Nanobody substitutions against a Bacteroidaceae deaminase

The binder covers a surface of helices and neighbouring loops on a deaminase from Bacteroidaceae, where nonpolar patches lie beside polar and charged side chains. All structures and binding effects described here are computed, not measured.

Target sequence, possibly a single domain: MARVQVFAVLSLDGCLSEKKGDACWALRPESYDIGKLFDVADYELTPVYPTSRLAENKSESLFLIEATHDTTDYINGLMRLQLIDEIILYTVPFIAGTGCHLFKANLPTSNWNLVEKKEYNGGILRTIYRKKNIQE

Starting nanobody: QVQLQESGGGLVQAGGSLRLSCKASGISFSEFMLTWYRQAPGKERELVALIFSNGSAATVDSVKGRFTISRDNVQNTVYLEMNNLKPEDTAVYYCNAINDSYNLDYWGQGTQVTVSS

Predicted starting complex, target first:
Amino acid sequence: MARVQVFAVLSLDGCLSEKKGDACWALRPESYDIGKLFDVADYELTPVYPTSRLAENKSESLFLIEATHDTTDYINGLMRLQLIDEIILYTVPFIAGTGCHLFKANLPTSNWNLVEKKEYNGGILRTIYRKKNIQE
Amino acid sequence: QVQLQESGGGLVQAGGSLRLSCKASGISFSEFMLTWYRQAPGKERELVALIFSNGSAATVDSVKGRFTISRDNVQNTVYLEMNNLKPEDTAVYYCNAINDSYNLDYWGQGTQVTVSS
């Protein structure tokens, strides 16, 4: 089955970087191993990719999507459909106070395993969570 | 004032078909993700189908191949076409319009679908 990864750069209070005035916690793609995420992925997933095709994909392909203001509705829809397999969070040491949150209201409850963590200079933490399989 | 109004429910024999509609007033569906949920007596409300603003859609496995969600932004309406209905599909069906970016979440009142064996 195809695997879907979401990666996000979040403030301590869970906000995505704003388009305007967003420089203080935006991470360069060349740093923090972000380029490796794209190198390992087989495809970059965008909201124009047909959702039924993603749900029926039986390949071993790895799809990667970045959480942004423009993709958050799509990502939350995929979470409601239980189509996200891994979440990669870059937590920056900043409280935004207000902003666009990645995880929206009314998402179904789900359990995740921490599978990797890595610290970077400047107080930046990367965590990787994998969705728990439902046991029969 | 925002209102979502479902229609098209009713009593049908197993193997039959129904088409649910949900029409909005007070908002335009064009920027919304649209969903159908259902709730059977004594059970929790469950997702049935979802369609994004760009028209991309999916259904849950239990209704895959039998139900189809579609939208008509000109008519401000979302549809659920239900084929090969089974008694376990009996529930109140709700439409739901979500725009997560603006924290908007609207629900209809529901329409009863009853499938007799």
């Amino acid at each position: 089955m195809a695997r879907v990864q979401v990666f996000a750069v979040l403030s301590l209070d869970g906000c995505l970087s704003e388009k305007k005035g967003d420089a203080c916690w935006a991470l360069r793609p060349e740093s923090y191993d972000i380029g490796k995420l794209f190198d390992v992925a087989d495809y970059e997933l965008t909201p124009v990719y047909p959702t039924s095709r993603l749900a029926e994909n039986k390949s071993e392909s790895l799809f990667l999507i970045e959480a942004t203001h423009d993709t958050t509705d799509y990502i939350n829809g995929l979470m409601r459909l239980q189509l996200i397999d891994e979440i990669i969070l870059y937590t920056v040491p900043f409280i935004a106070g207000t902003g666009c949150h990645l995880f929206k209201a009314n998402l179904p409850t789900s359990n995740w395993n921490l599978v990797e963590k890595k610290e970077y200079n400047g107080g930046i933490l990367r965590t990787i969570y994998r969705k728990k399989n439902i046991q029969e | 004032q925002v209102q979502l109004q479902e229609s098209g429910g009713g009593l049908v024999q197993a193997g039959g078909s129904l088409r649910l509609s949900c029409k909005a007033s007070g908002i335009s569906f064009s920027e919304f993700m649209l969903t159908w949920y259902r709730q059977a007596p004594g059970k929790e409300r469950e997702l049935v189908a979802l369609i994004f603003s760009n028209g991309s859609a999916a259904t849950v496995d239990s209704v895959k191949g039998r139900f189809t969600i579609s939208r008509d932004n000109v008519q401000n309406t979302v549809y659920l076409e239900m084929n090969n209905l089974k008694p376990e599909d009996t529930a109140v069906y709700y439409c739901n319009a979500i725009n997560d970016s603006y924290n908007l979440d609207y629900w209809g009142q529901g329409t009863q679908v009853t499938v007799s064996s």

Residues are numbered sequentially along each chain, not by an antibody scheme. Every substitution is in the binder, and each candidate is built from and compared with the best design so far.

1. This candidate changes Phe52 to Tyr in CDR2 and Asp100 to Tyr in CDR3. Phe52 rests on target Thr51, Tyr74 and Gly77. Asp100 forms a salt bridge with target Arg80, touches Lys104 and hydrogen-bonds through its backbone to Asp73, despite their like charges. Our model suggests that the pair greatly hinders recognition of the target. No reliable pose emerges. A buried hydroxyl or the lost salt bridge could each be responsible.

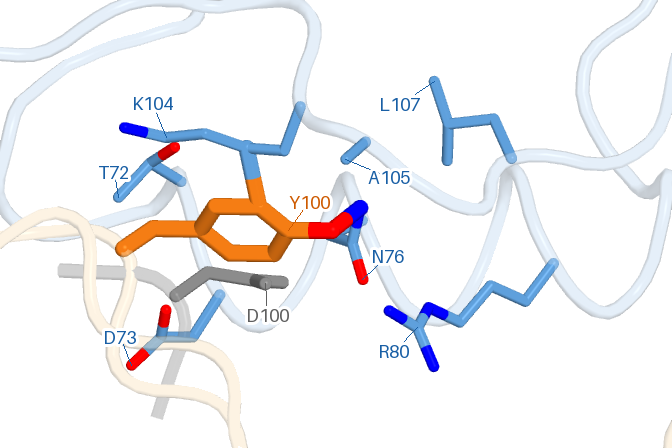
Asp100 to Tyr near target Asp73, Arg80 and Lys104, with the old side chain gray, the new one orange and target residues blue. Dashes in these pictures mark polar contacts in a single prediction; some don't hold up in repeat predictions, and the text doesn't count them.

2. Ala57 and Ala58 in CDR2 both change to Gly. Ala57 shares a backbone hydrogen bond with target Ser52, and Ala58 touches target Thr51 and Leu81. Predicted effect on affinity: strongly detrimental. The binder cannot be placed with confidence. Consecutive glycines may loosen this stretch of backbone, and they remove the methyl group that meets the target.

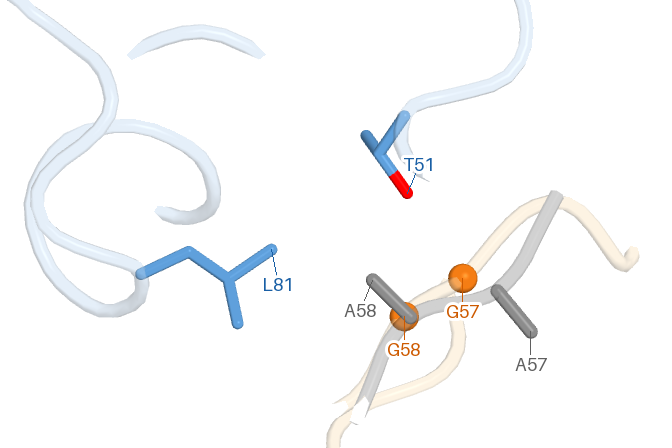
Ala57 to Gly and Ala58 to Gly, with target Thr51 and Leu81.

3. The only substitution is Phe52 to Ile, replacing the ring that lies against target Thr51, Tyr74 and Gly77. Bottom line: much poorer predicted binding. The pose becomes uncertain, so hydrophobicity alone seems insufficient here. Glycine leaves an open patch on a helix, which a flat ring probably covers better than a short, branched chain does.

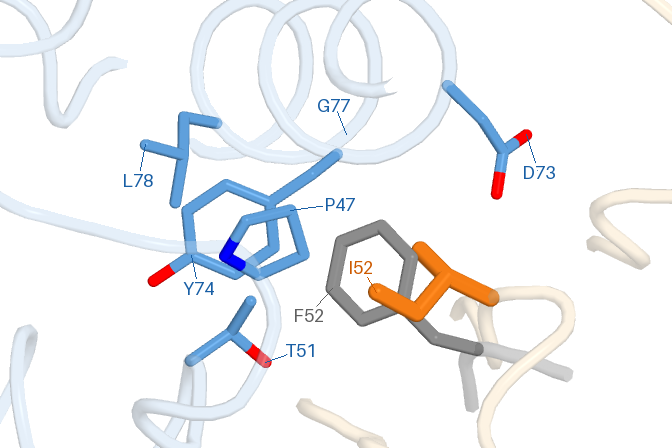
Phe52 to Ile among target Thr51, Tyr74, Gly77 and Leu78.

4. This candidate changes Ala58 to Tyr and, in CDR3, Asp105 to His. Ala58 contacts target Thr51 and Leu81, while Asp105 hydrogen-bonds to target Asn106. Our model suggests that the pair hinders recognition. Tyr58 keeps the old contacts and reaches target Ala55, but His105 merely touches Asn106. Binder Ala57 loses its backbone bond to target Ser52, and binder Leu50 leaves target Gly77. The bulky ring may displace CDR2, though the lost bond at 105 could also matter.

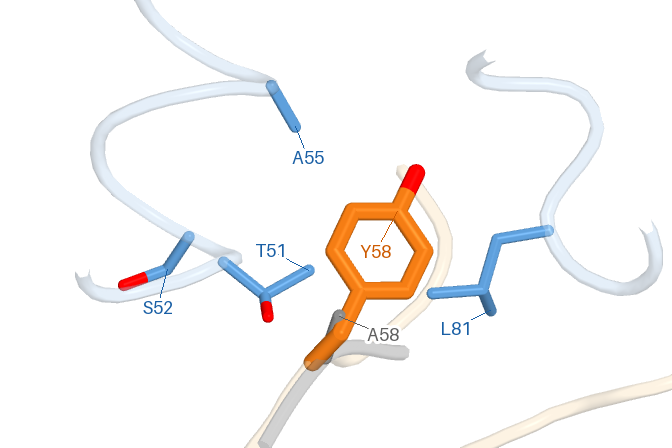
Ala58 to Tyr beside target Thr51, Ser52, Ala55 and Leu81.

5. Here the substitutions are Ala58 to Gly and Ile98 to Phe. Ala58 sits against target Thr51 and Leu81, and Ile98 in CDR3 leans on target Arg80. Expected effect on affinity: strongly detrimental. There is no dependable pose. Gly58 again gives up nonpolar contact, while Phe98 may crowd the arginine, and their shares cannot be separated.

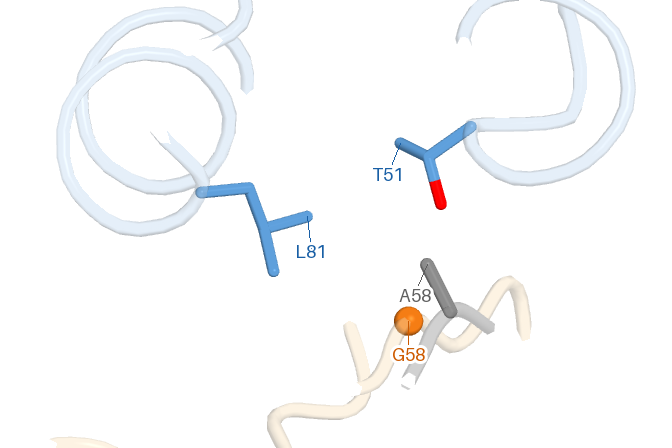
Ala58 to Gly, with target Thr51 and Leu81.

6. This candidate combines Phe52 to Ser with Ser101 to Val. Phe52 covers target Thr51, Tyr74 and Gly77, and Ser101 in CDR3 bonds to target Asp73 through both backbone and side chain. Bottom line: modelled binding is far poorer. No convincing complex forms. Serine would leave the ring's space largely empty, and valine has no hydroxyl to offer the aspartate.

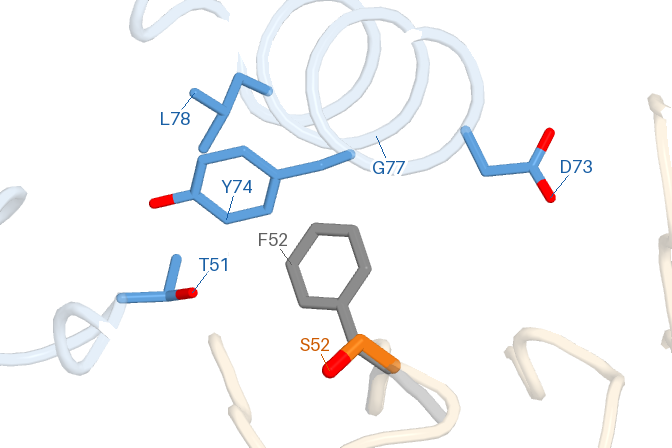
Phe52 to Ser, overlaid on the earlier pose, near target Thr51, Tyr74 and Gly77.

7. Leu50 and Ala57 in CDR2 both change to Phe. Leu50 nestles against target Gly77 and Leu81, and Ala57 makes the backbone bond to target Ser52. Our model suggests that these substitutions severely hinder recognition. The binder's placement is unresolved. Either ring may be too large to let CDR2 lie close to the target.

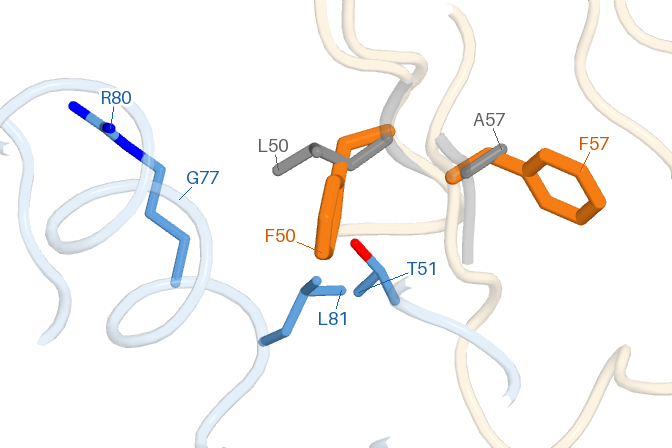
Leu50 to Phe and Ala57 to Phe, overlaid on the earlier pose, with target Thr51, Gly77, Arg80 and Leu81.

8. The substitutions are Leu50 to Lys and Asp105 to Glu. Leu50 contacts target Gly77 and Leu81, and Asp105 bonds to target Asn106. Computed effect on affinity: highly detrimental. No trustworthy pose results. Lysine would bring a positive charge onto a nonpolar patch near target Arg80, a plausible cost, although the longer glutamate may also fit badly.

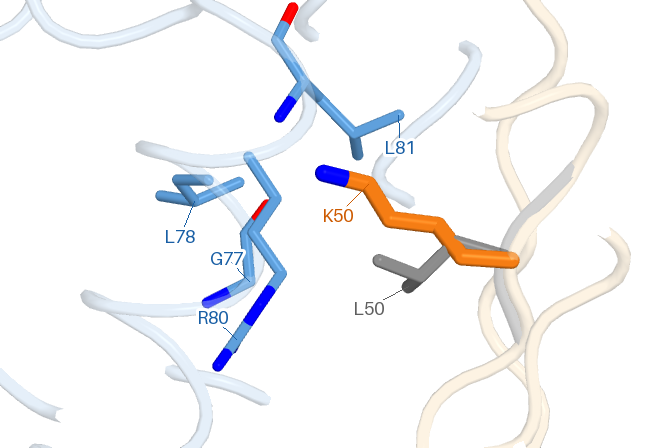
Leu50 to Lys, overlaid on the earlier pose, near target Gly77, Arg80 and Leu81.

9. This candidate changes only Asn103 to Asp, a CDR3 residue with no steady contact with the target. Bottom line: improved predicted binding. Asp103 forms a salt bridge with target Lys104, and binder Asp100 now also rests against target Asp73. Aspartate has nearly the shape of asparagine, so it probably adds a complementary charge with little disturbance. Asp103 is carried forward in the new best design so far.

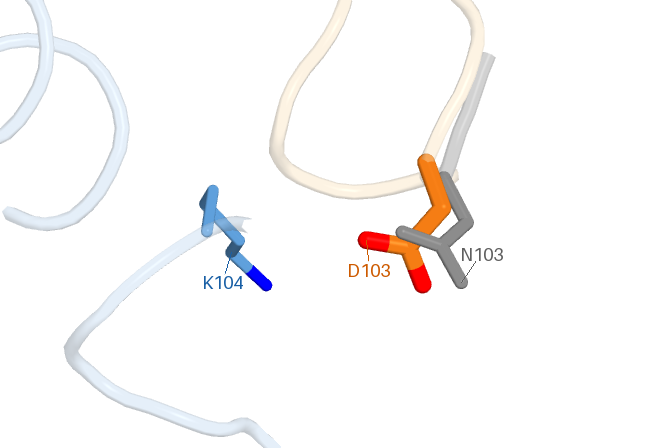
Asn103 to Asp beside target Lys104.

10. The single substitution is Ala57 to Thr, at the residue whose backbone bonds to target Ser52. Our model suggests that it greatly hinders recognition. No reliable pose remains, which the contacts do not readily explain, since threonine can make the same backbone bond. Together with the Gly and Phe variants, this hints that alanine suits the local shape of CDR2.

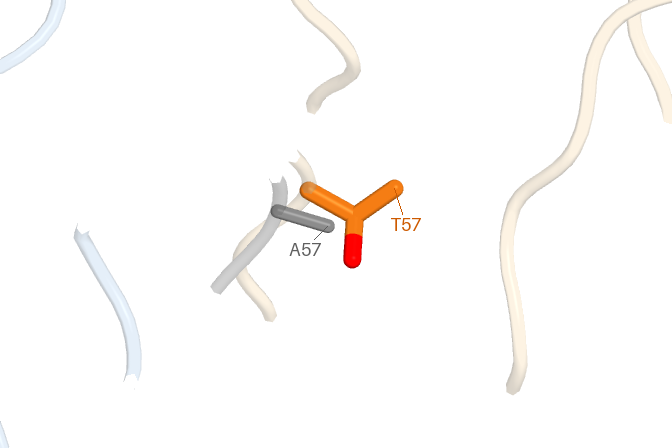
Ala57 to Thr, with no target residue close enough to be drawn.

11. This candidate changes Leu50 to Thr and Asp100 to Arg. Leu50 lies on target Gly77 and Leu81. Asp100 pairs with target Arg80 and meets Asp73 and Lys104 through packing and backbone bonds. Predicted effect on affinity: strongly detrimental. The complex cannot be modelled confidently. Arg100 would put a positive charge between target Arg80 and Lys104, and Thr50 would cover less nonpolar surface.

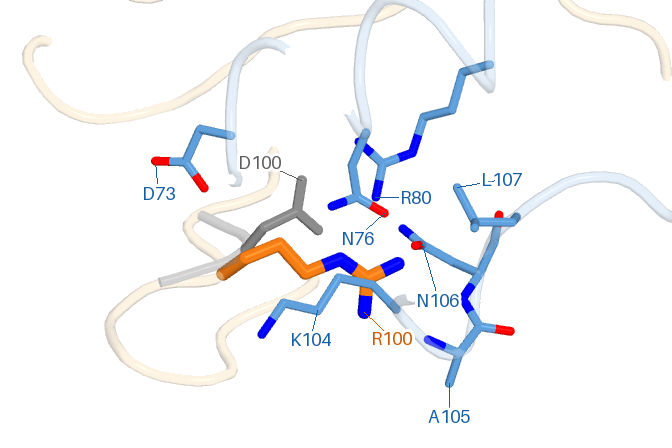
Asp100 to Arg, overlaid on the earlier pose, near target Asp73, Arg80 and Lys104.

12. Here Leu50 changes to Tyr and Asn54 to Ser, both in CDR2. Leu50 touches target Gly77 and Leu81, while Asn54 hydrogen-bonds to the backbone of target Pro47. Bottom line: much poorer binding is expected. The pose is again uncertain. Serine may be too short to reach Pro47. Aromatic, charged and small polar replacements for Leu50 all fare badly, suggesting a snug aliphatic site, but each comes with a second substitution.

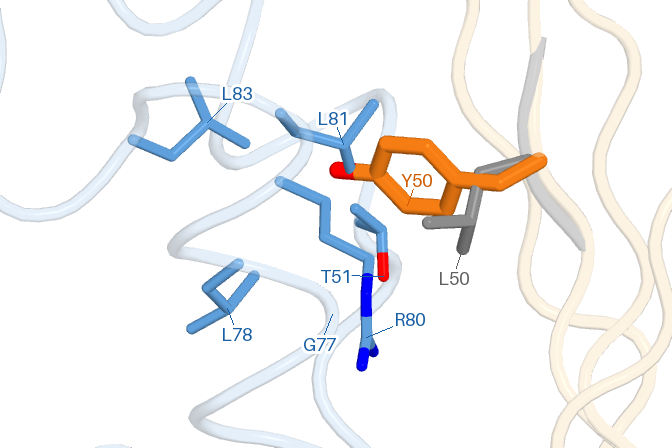
Leu50 to Tyr, overlaid on the earlier pose, near target Gly77, Leu78, Arg80 and Leu81.

13. This candidate changes Ile98 to Pro, removing a side chain that rests on target Arg80. Our model suggests that this hinders recognition. Pro98 has no lasting target contact. Binder Thr35 and Asp105 gain a hydrogen bond and a salt bridge, respectively, with Arg80, and binder Phe52 reaches target Asp73. However, binder Ser56 loses its bonds to target Thr51, and binder Lys64 leaves target Glu56. Proline may reshape CDR3 and shift the whole binder, costing more than the new contacts return.

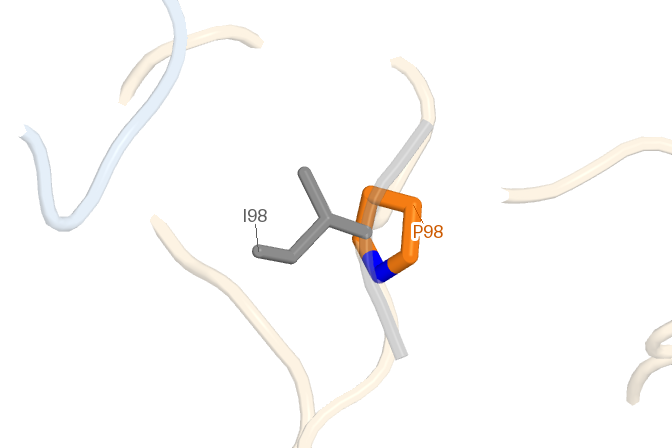
Ile98 to Pro, with the old binder overlaid on the new pose and no target residue close enough to be drawn.

14. The substitutions are Met33 to Glu in CDR1 and Asn99 to Arg in CDR3. Met33 touches target Gly77, and Asn99 only grazes target Asp73. Predicted effect on affinity: beneficial. Glu33 forms a salt bridge with target Arg80, while Arg99 still just brushes Asp73. Binder Leu50 gains contact with Arg80, and binder Asn96 and Ile98 engage target Asn106. The salt bridge is the likeliest explanation, though neither substitution is tested alone. Both are carried forward.

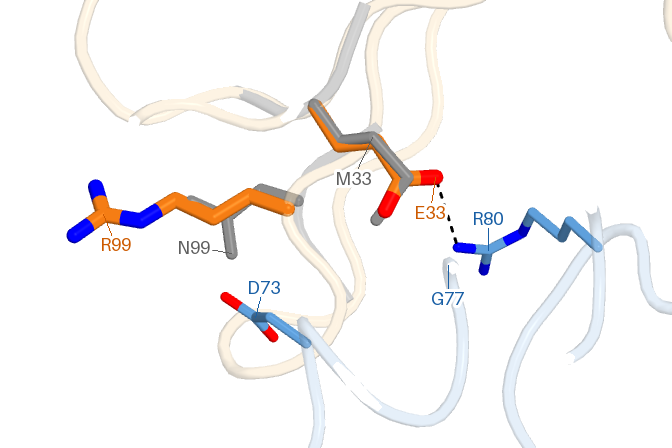
Met33 to Glu and Asn99 to Arg, with target Asp73, Gly77 and Arg80.

15. This candidate changes Ser56 to Asn and Ala58 to Leu in CDR2. Ser56 hydrogen-bonds to the backbone and side chain of target Thr51, and Ala58 touches target Leu81. Bottom line: improved modelled binding. Asn56 bonds instead to the backbone of target Pro47 and Tyr49, and Leu58 spreads over target Thr51, Ser52, Ala55 and Leu81. Binder Leu47 and Phe52 gain contact with Leu81, binder Lys64 forms a salt bridge with target Glu56, and binder Leu50 leaves target Arg80. Leucine may fill space that alanine leaves open without tyrosine's bulk, but the credit belongs to the pair. Both are carried forward.

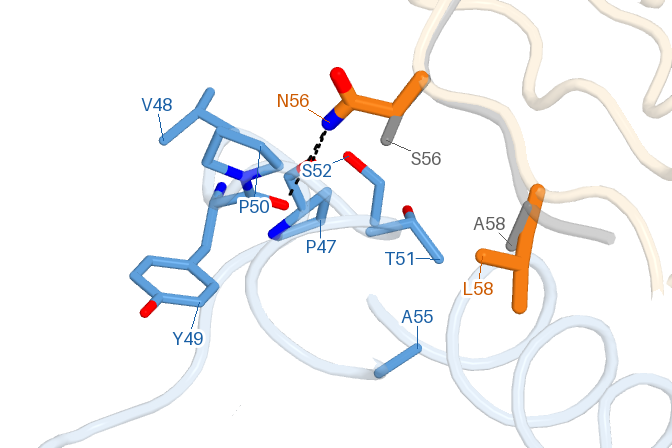
Ser56 to Asn and Ala58 to Leu, with target Pro47, Tyr49, Thr51, Ser52 and Ala55.

16. Here the substitutions are Asn56 to Ile and Asp100 to Tyr. Asn56 bonds to the backbone of target Pro47 and Tyr49. Asp100 pairs with target Arg80, keeps its backbone bond to Asp73, and lies against Asp73, Asn76 and Lys104. Our model suggests that the pair severely hinders recognition. No dependable pose is found. Isoleucine's side chain cannot hydrogen-bond and tyrosine cannot form the salt bridge, so both polar anchors are probably compromised.

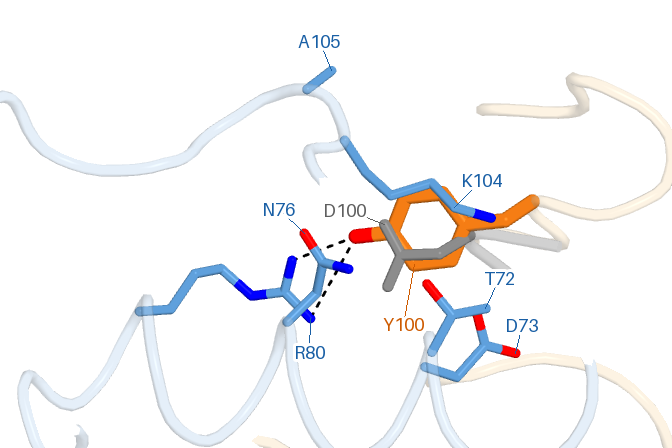
Asp100 to Tyr near target Asp73, Asn76, Arg80 and Lys104.

17. This candidate changes Asn56 to Glu and Asp100 to Pro, at the residues holding the target's Pro47 and Tyr49 backbone and its Asp73 and Arg80, respectively. Expected effect on affinity: strongly detrimental. The binder has no well-defined placement. Glutamate's side chain cannot donate hydrogen bonds to backbone carbonyls, and proline lacks both the charge and the backbone NH of aspartate. Either could account for the result.

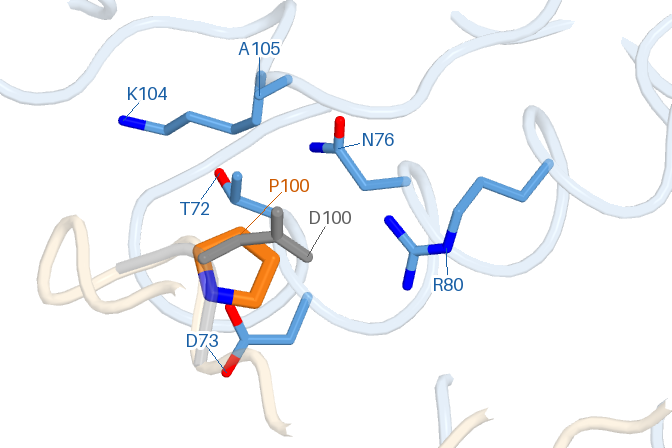
Asp100 to Pro near target Asp73, Asn76, Arg80 and Lys104.

The best design overall is candidate 15, which carries Met33 to Glu, Ser56 to Asn, Ala58 to Leu, Asn99 to Arg and Asn103 to Asp. It is predicted to bind far better than the starting nanobody, with a confidently modelled interface.

Final sequence: QVQLQESGGGLVQAGGSLRLSCKASGISFSEFELTWYRQAPGKERELVALIFSNGNALTVDSVKGRFTISRDNVQNTVYLEMNNLKPEDTAVYYCNAIRDSYDLDYWGQGTQVTVSS

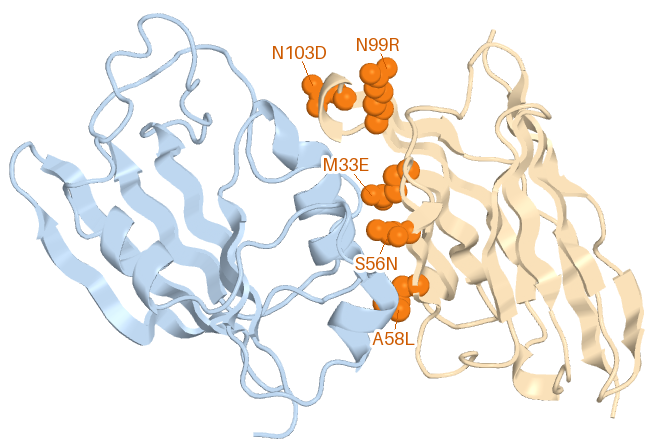
The whole final complex, with the target pale blue, the binder pale orange and side chains that differ from the start as orange spheres.

The predictions favor a binder that covers the target's helical patch at Thr51, Tyr74, Gly77 and Leu81 with closely fitted nonpolar side chains: phenylalanine at binder position 52 and leucines at 47, 50 and 58. Beside these, they favor alanine at 57 and hydrogen-bond donors such as Asn54 and Asn56 facing the target's loop backbone.

Around that core, the predictions favor complementary charges: binder Glu33 and Asp100 for target Arg80, binder Asp103 for target Lys104, and binder Lys64 for target Glu56. Binder Ser101 and Asp105 supply hydrogen bonds to target Asp73 and Asn106, while binder Ile98 rests on Arg80 and Asn106.

The clearest substitutions to avoid, each tested alone, are Phe52 to Ile, Ala57 to Thr and Ile98 to Pro. Paired substitutions also argue, less directly, against replacing Leu50 or Asp100, putting glycine or tyrosine at 58, or removing the hydrogen-bond donor at 56.